# Designing an antibody Fv against the RimM PRC barrel domain

The target was the PRC barrel domain of ribosome maturation factor RimM from Prochlorococcus marinus.

Target sequence: KDEYHYHDLIGLEARRGPSKALIGYVTDLIKGGNDLLEIELVEGKKVLVPFVKEIVPEIEIKEKWLLINPPPGL

Starting Fv, numbered sequentially along each chain: VH: QVQLQESGPGLVKPSQTLSLTCSFSGFSLATTPGQWGWIRQPSGKGLEWLAYIVGPRTTKYNPSLKSRLTISKDTSKNQVSLKITSVTAADTAVYFCARLQGDEDDYWGQGTLVTVSS VL: DIQMTQSTSSLSASVGDRVTITCRASQRINNYLAWYQQKPGKAVKLLIYYADTLQSGVPSRFSGSGSGTDYTLTISSLQQEDFATYFCQQYYGKYLTFGQGTKLEIK

Folding the sequences together gives this model.
């Protein structure tokens, strides 16, 4: 139900806030004890965010974006 | 309408670097999400995935070829490029560029033949 | 690596025949499988993705089925323009792999 596969996610826009502003792109899914999304920000830096509902509350595969609600300091 | 067009040298001598370019029309690489990559096919043989690029600069390579491959994206030219170093006859193939997301928006170019010969 | 096997390399058939092409993965790929058509001198054409979803513009005589490790492309009534080589491709893993191809020839 909340299962997402690697190639469903890679390449999606990462967006933030009520305006759905583009902040970057999903570039990897790192499987482990806690799954992490790698996001390449539009300014070029890469960040890792936990792949959990609290941080990634909305995923729109058909429209090619997902929403990031990052913790403070990210 | 979306079009992808490969451009390459046709003939390359062994030990040289093979350079390929994929030009996109009908959309902008700067604003279109996806995995953009290269596949090759030696004559009468199967298809082999080489690389794809995601986002501005994140690259993934076929592990068996990784040390010889470089893929890059130039959004100002609306192009994706591939370099293969130290080529041998085994690199003779038709080279295709494609969007490789695994959905309805995937599309391939027509391919360009590269022959590696003395 | 996930290996894709098309056990039949060449298949002969006549116009009007029902044709079945099979593809086996070395592990479960959860329907992350595409079928492509390749004709000499033509671009490779996506026919089916996600195992059974028909690409826009592809004739309805083409269909895909299967699950787990075993997948099938079916052409319900073969037409003259369908003589080509057909490849399966998995995209379950981050590294993409293709079957060897099945060449469909006129009988």
């Amino acid at each position: 139900k909340d299962e997402y596969h690697y190639h469903d996610l890679i390449g999606l826009e990462a967006r933030r806030g009520p305006s759905k502003a583009l902040i970057g792109y999903v570039t990897d899914l790192i499987k482990g004890g806690n799954d992490l999304l790698e996001i390449e920000l539009v300014e070029g830096k890469k960040v890792l965010v936990p792949f959990v509902k609290e941080i990634v509350p909305e995923i729109e595969i058909k429209e090619k974006w997902l929403l990031i609600n990052p913790p403070p300091g990210l | 309408q979306v079009q992808l067009q490969e451009s390459g040298p046709g003939l390359v001598k062994p030990s040289q670097t093979l350079s390929l370019t994929c030009s996109f029309s009908g959309f902008s690489l700067a604003t279109t999400p996806g995995q953009w990559g290269w596949i090759r096919q030696p004559s009468g043989k199967g298809l082999e995935w080489l690389a794809y690029i995601v986002g501005p600069r994140t690259t993934k390579y076929n592990p068996s070829l990784k040390s010889r491959l470089t893929i890059s994206k130039d959004t100002s030219k609306n192009q994706v490029s591939l370099k293969i170093t130290s080529v041998t006859a085994a690199d003779t193939a038709v080279y295709f560029c494609a969007r490789l997301q695994g959905d309805e928006d995937d599309y391939w170019g027509q391919g360009t033949l590269v022959t590696v010969s003395s | 690596d996930i290996q894709m096997t098309q056990s039949t390399s060449s298949l002969s058939a006549s116009v009007g025949d029902r044709v079945t092409i099979t593809c086996r993965a070395s592990q479960r790929i959860n329907n992350y499988l595409a079928w492509y058509q390749q004709k000499p001198g033509k671009a490779v054409k996506l026919l089916i993705y996600y195992a059974d979803t028909l690409q826009s513009g592809v004739p309805s005589r083409f269909s895909g089925s299967g699950s787990g490790t075993d997948y099938t492309l079916t052409i319900s009534s073969l037409q003259q323009e369908d003589f080509a080589t057909y490849f399966c491709q998995q995209y379950y893993g981050k590294y993409l792999t293709f079957g060897q191809g099945t060449k469909l020839e006129i009988k």

All structures and outcomes described here were computed predictions, and none was confirmed by experiment.

## CDR-H3 and CDR-L3

The first candidate, heavy D105W, replaced a CDR-H3 aspartate that formed a salt bridge with target K64. Predicted binding was about the same, so the starting design remained the baseline. The tryptophan found no lasting contact, which suggested that this salt bridge was dispensable.

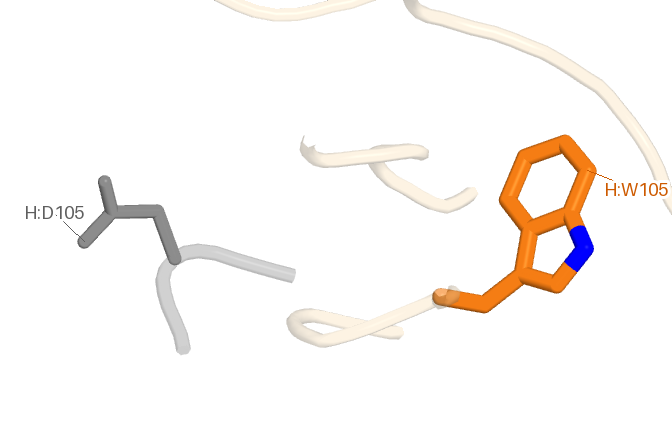
Heavy D105W is shown with the old binder laid onto the new pose, the old side chain gray and the new one orange; target residues, blue in other close-ups, are too distant to be drawn. Dashes in these pictures mark polar contacts in a single prediction; the text counts only contacts that most of the models share.

In CDR-L3, light Y91E changed a tyrosine that lay against target H7 and hydrogen-bonded through its backbone to target H5. The candidate matched the baseline in silico and was set aside. Glutamate preserved these contacts, so the ring was apparently not needed for them.

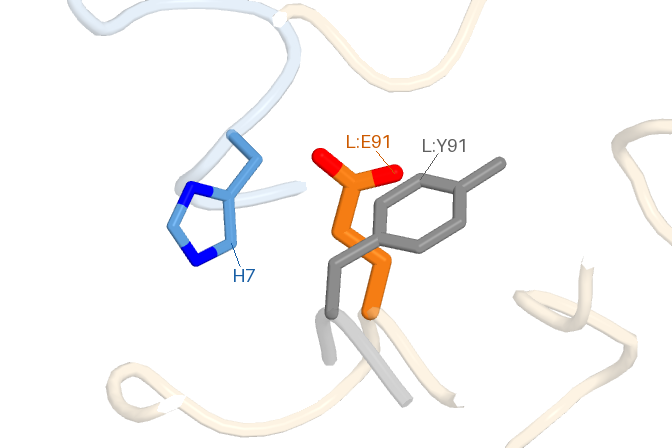
Light Y91E is shown beside target H7.

## The heavy loops and CDR-L3

Heavy P56L replaced a CDR-H2 proline that rested against target strand residues Y25 and E40. The modelled interface improved, and this candidate became the baseline. Leucine kept those contacts, reached target V42 and made a backbone hydrogen bond to target E40. Its longer nonpolar side chain probably helped, as may the backbone NH that proline lacks.

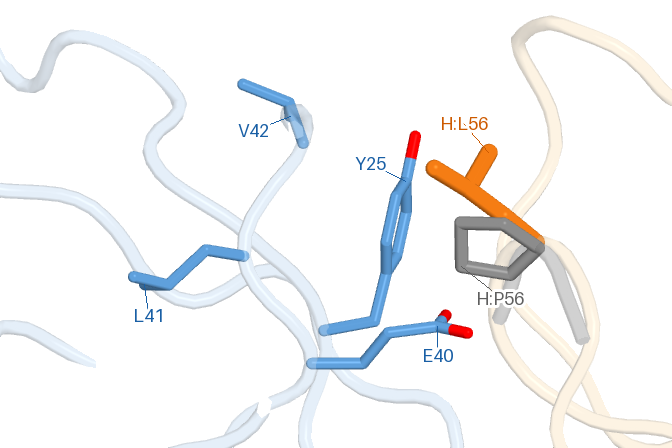
Heavy P56L is shown with target Y25, E40, L41 and V42.

Heavy Q101M removed a CDR-H3 amide that hydrogen-bonded to the backbone of target H7 and I10. Predicted binding hardly moved, and glutamine stayed. Methionine leaned against target K64, while heavy G34 and Q35 gained hydrogen bonds to the target backbone at G11 and I10, respectively, perhaps offsetting the loss.

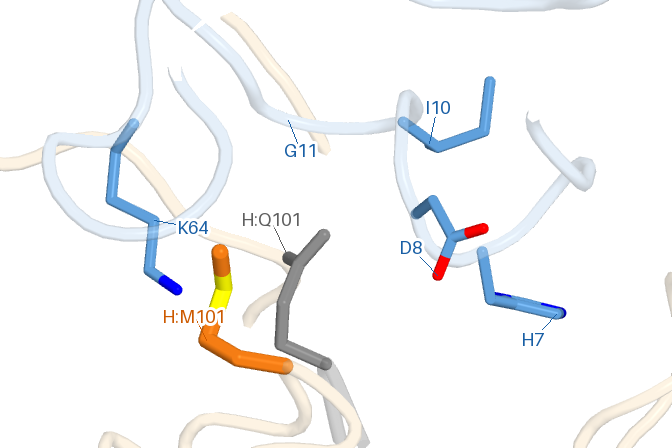
Heavy Q101M is shown among target H7, D8, I10, G11 and K64.

Heavy L56Y put an aromatic ring where leucine touched target Y25, E40 and V42. This candidate slightly outperformed the baseline in silico and took its place. Tyrosine retained leucine's contacts and added target L41, while heavy R57 gained a hydrogen bond to the backbone of target G44. The broad ring probably covered the patch more fully.

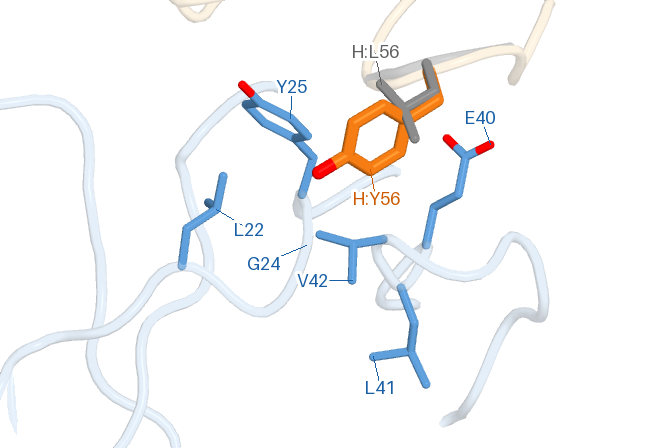
Heavy L56Y is shown with target Y25, E40, L41 and V42.

Light Y92Q altered a CDR-L3 tyrosine that met target H5 through packing and a backbone hydrogen bond. The modelled interface was comparable, and the baseline stood. Glutamine kept the hydrogen bond but lost the packing, which seemed to contribute little.

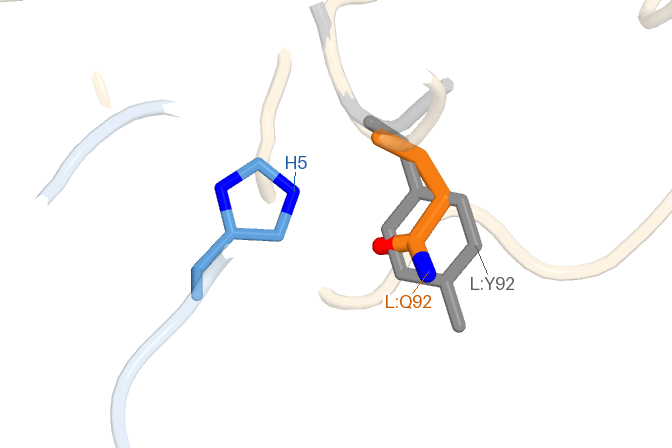
Light Y92Q is shown next to target H5.

In CDR-H1, heavy P33R replaced a proline nestled against target E13 and K64. The substitution was predicted to leave binding much as it was, and was not kept. Arginine touched target Y25 and K64, but its positive charge sat near that lysine's, possibly cancelling any benefit.

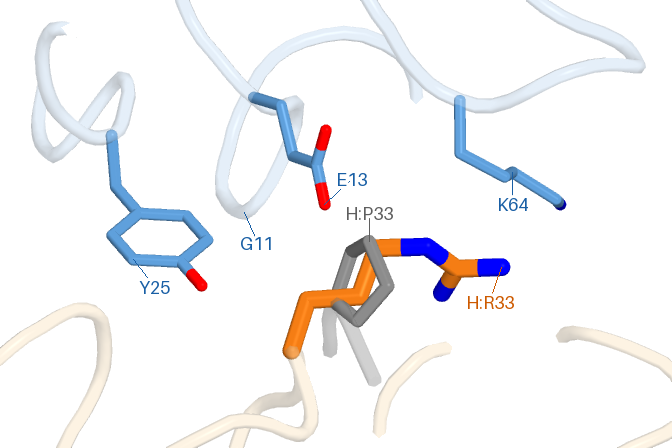
Heavy P33R is shown with target G11, E13, Y25 and K64.

Heavy Y56M exchanged the ring covering target Y25, E40, L41 and V42 for a flexible chain. Predicted binding was slightly weaker, so tyrosine remained. Methionine held the backbone hydrogen bond to target E40 but lost the packing. The small penalty suggested that the backbone supplied much of this position's value.

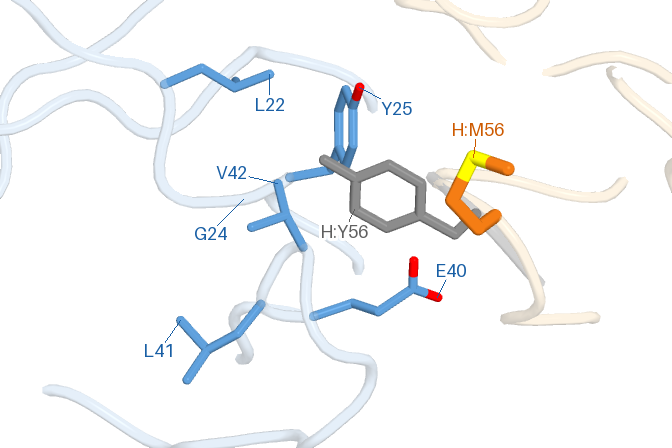
Heavy Y56M is shown against target Y25, E40, L41 and V42.

## CDR-L1 and CDR-H2

Light Y32D replaced a CDR-L1 tyrosine that touched target H5 and D8 and hydrogen-bonded to the latter. The candidate was predicted to bind better and became the baseline. Aspartate stayed against target H5 and now hydrogen-bonded to it. Light Y50 also met that histidine and took over the bond to target D8, while light Y92 lost its hold on target H5. A short carboxylate is a good partner for histidine, although the gain may have owed as much to the recruitment of light Y50.

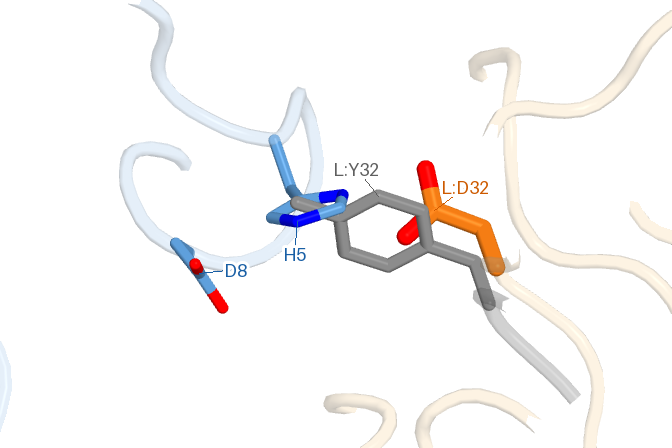
Light Y32D is shown with target H5 and D8.

Heavy K60Q neutralized a CDR-H2 lysine that formed a salt bridge with target D28 and a hydrogen bond to the backbone of target T27. Predicted binding was essentially unchanged, and lysine was retained. Glutamine made no persistent contact. The loss may have been tolerated because light K94 also paired with target D28.

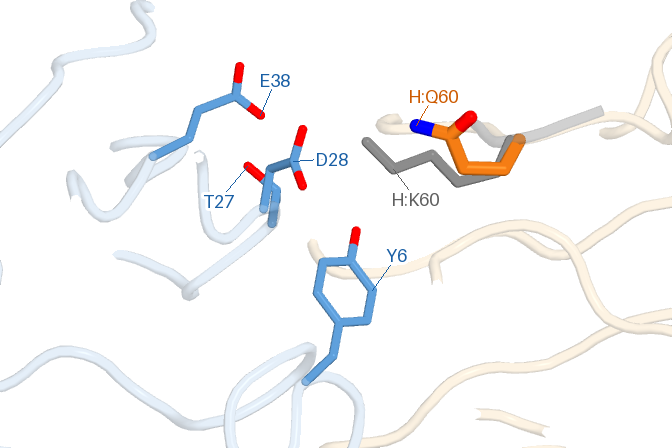
Heavy K60Q is shown near target Y6, T27, D28 and E38.

Heavy T58Q lengthened a CDR-H2 residue that fitted against target T27 and K46 and hydrogen-bonded to target E40 and K46. The modelled interface deteriorated, and the candidate was dropped. Glutamine touched the same residues but lost the hydrogen bond to the lysine. Threonine's compact hydroxyl, able both to donate and to accept, was probably better placed between the opposite charges.

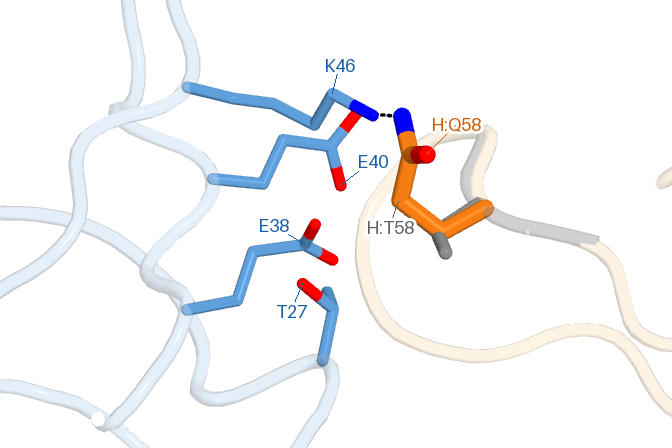
Heavy T58Q is shown with target T27, E38, E40 and K46.

Heavy Y56P restored the original proline where tyrosine spanned target Y25, E40, L41 and V42. This candidate underperformed by a wide margin in silico and was discarded. Proline reached only target Y25 and E40, without the backbone hydrogen bond. Compared with the mild effect of methionine, this pointed to the importance of that bond or of the loop shape that allowed it.

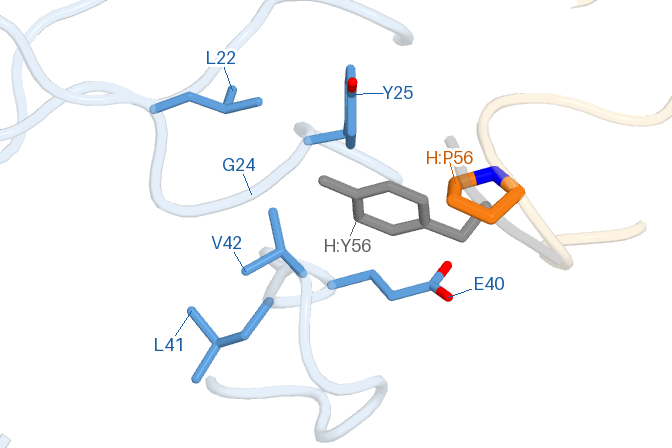
Heavy Y56P is shown beside target Y25, E40, L41 and V42.

## CDR-H3, CDR-H2 and CDR-L3

Heavy D103Y replaced a CDR-H3 aspartate that was salt-bridged to target K64. The candidate performed like the baseline in silico and was not adopted. Tyrosine only grazed target D8, while heavy Q35 gained hydrogen bonds to the backbone of target H7 and I10. Again, an individual salt bridge to this lysine appeared expendable.

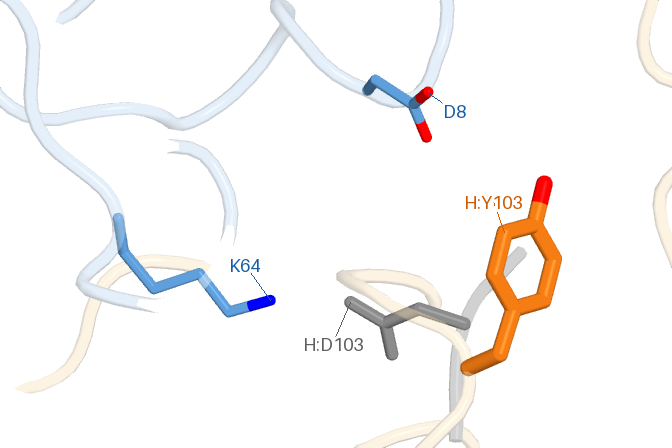
Heavy D103Y is shown with target D8 and K64.

Heavy T58H put an imidazole in place of the hydroxyl linking target E40 and K46. The substitution was predicted to diminish binding, so threonine stayed. Histidine hydrogen-bonded to target K46 and the backbone of target T27 but lost target E40. Like glutamine, it bonded to just one side of the charged pair, a plausible reason for the shortfall.

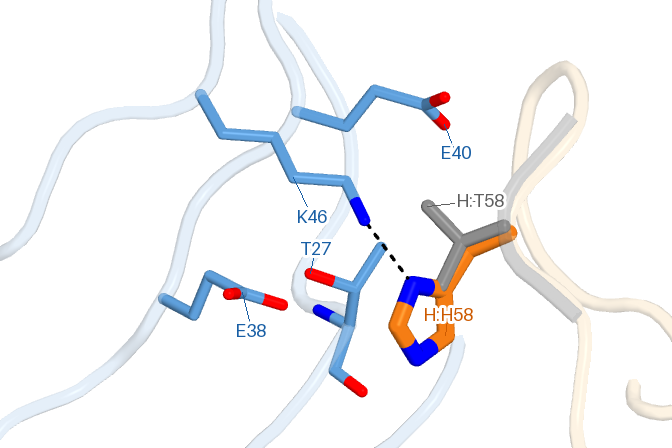
Heavy T58H is shown among target T27, E38, E40 and K46.

Light Y92W enlarged a residue that by now only brushed target Y6. The modelled interface neither improved nor deteriorated, and the baseline held. Tryptophan made merely glancing contact with target Y6 and K31, so the larger ring apparently had little to rest on.

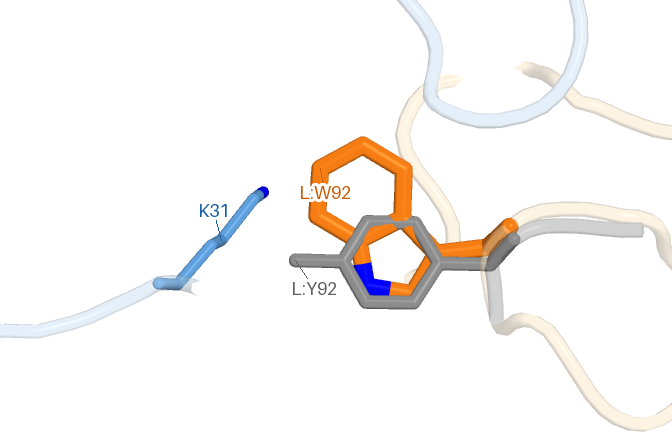
Light Y92W is shown near target K31.

Heavy Q101T shortened the side chain that hydrogen-bonded to the backbone of target H7 and I10. Predicted binding stayed level, and the substitution was left out. Threonine scarcely reached target H7, but heavy Q35 picked up backbone bonds to the same target residues and may have compensated.

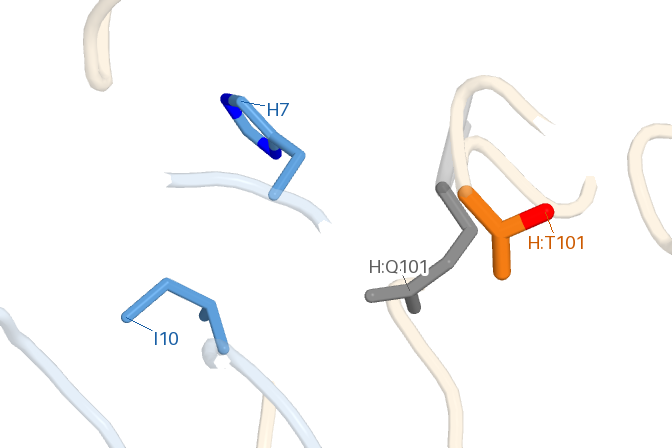
Heavy Q101T is shown with target H7 and I10.

Heavy T58P placed proline where threonine engaged target T27, E40 and K46. The candidate was predicted to bind far worse and was rejected. Proline kept only a faint contact with target K46, and heavy Y56 lost its packing against target E40 and L41. Besides removing the hydroxyl, the substitution probably distorted the loop.

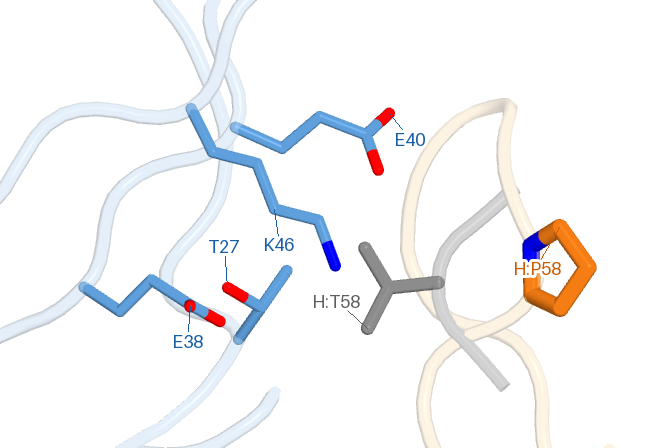
Heavy T58P is shown beside target T27, E38, E40 and K46.

Heavy G55W added an indole to a CDR-H2 glycine that lightly touched target Y25 and E40. Predicted binding was much weaker, and glycine was kept. Tryptophan only skimmed target G11 and E13. Heavy Y56 made new contacts with target G11, V26 and T27, and heavy Q35 lost its packing against target H7 and I10. The binder seemed to have shifted, perhaps because the loop needed glycine's small size or backbone freedom.

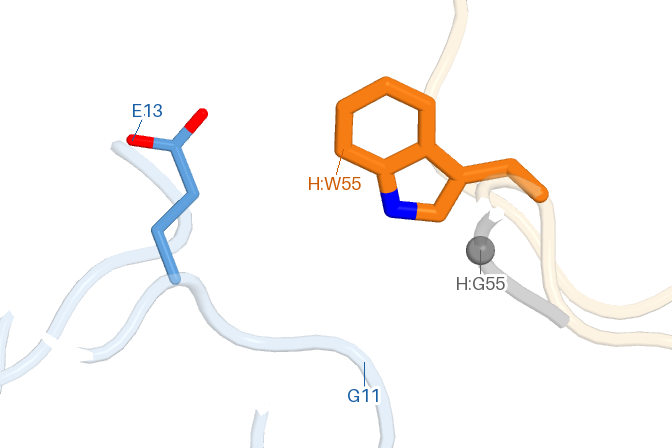
Heavy G55W is shown with target G11 and E13, with the old binder laid onto the new pose.

## The interface as a whole

The best design carried heavy P56Y + light Y32D, the former reached by way of leucine. It far outperformed the starting design in silico, although its interface was predicted with only moderate confidence.

Final sequence: VH: QVQLQESGPGLVKPSQTLSLTCSFSGFSLATTPGQWGWIRQPSGKGLEWLAYIVGYRTTKYNPSLKSRLTISKDTSKNQVSLKITSVTAADTAVYFCARLQGDEDDYWGQGTLVTVSS VL: DIQMTQSTSSLSASVGDRVTITCRASQRINNDLAWYQQKPGKAVKLLIYYADTLQSGVPSRFSGSGSGTDYTLTISSLQQEDFATYFCQQYYGKYLTFGQGTKLEIK

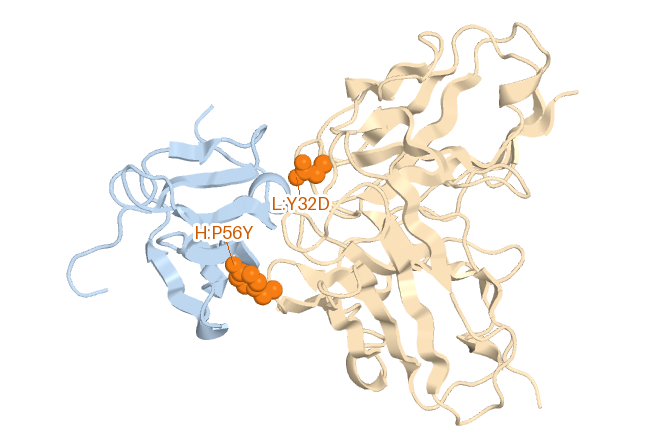
The final complex is shown with the target pale blue, the binder pale orange and the side chains that differ from the start as orange spheres.

The predictions favored a close fit between CDR-H2 and the target strands around E40. Heavy position 56 did best with tyrosine, which combined broad packing over target Y25, E40, L41 and V42 with a backbone hydrogen bond. Heavy position 58 did best with threonine, whose small hydroxyl could link target E40 and K46.

Around the target's short helix, the predictions favored aspartate over tyrosine at light position 32, facing target H5, with light Y50 bonding to target D8. Heavy Q35 and Y52 and light Y91 and L96 surrounded target H7, although only light Y91 among them was varied.

The substitutions tried singly at heavy positions 33, 60, 101, 103 and 105 and light positions 91 and 92 made little predicted difference, even when they removed a salt bridge. What the predictions disfavored lay in CDR-H2: glutamine or histidine at heavy 58 and, above all, proline at heavy 56 or 58 and a bulky ring in place of heavy G55.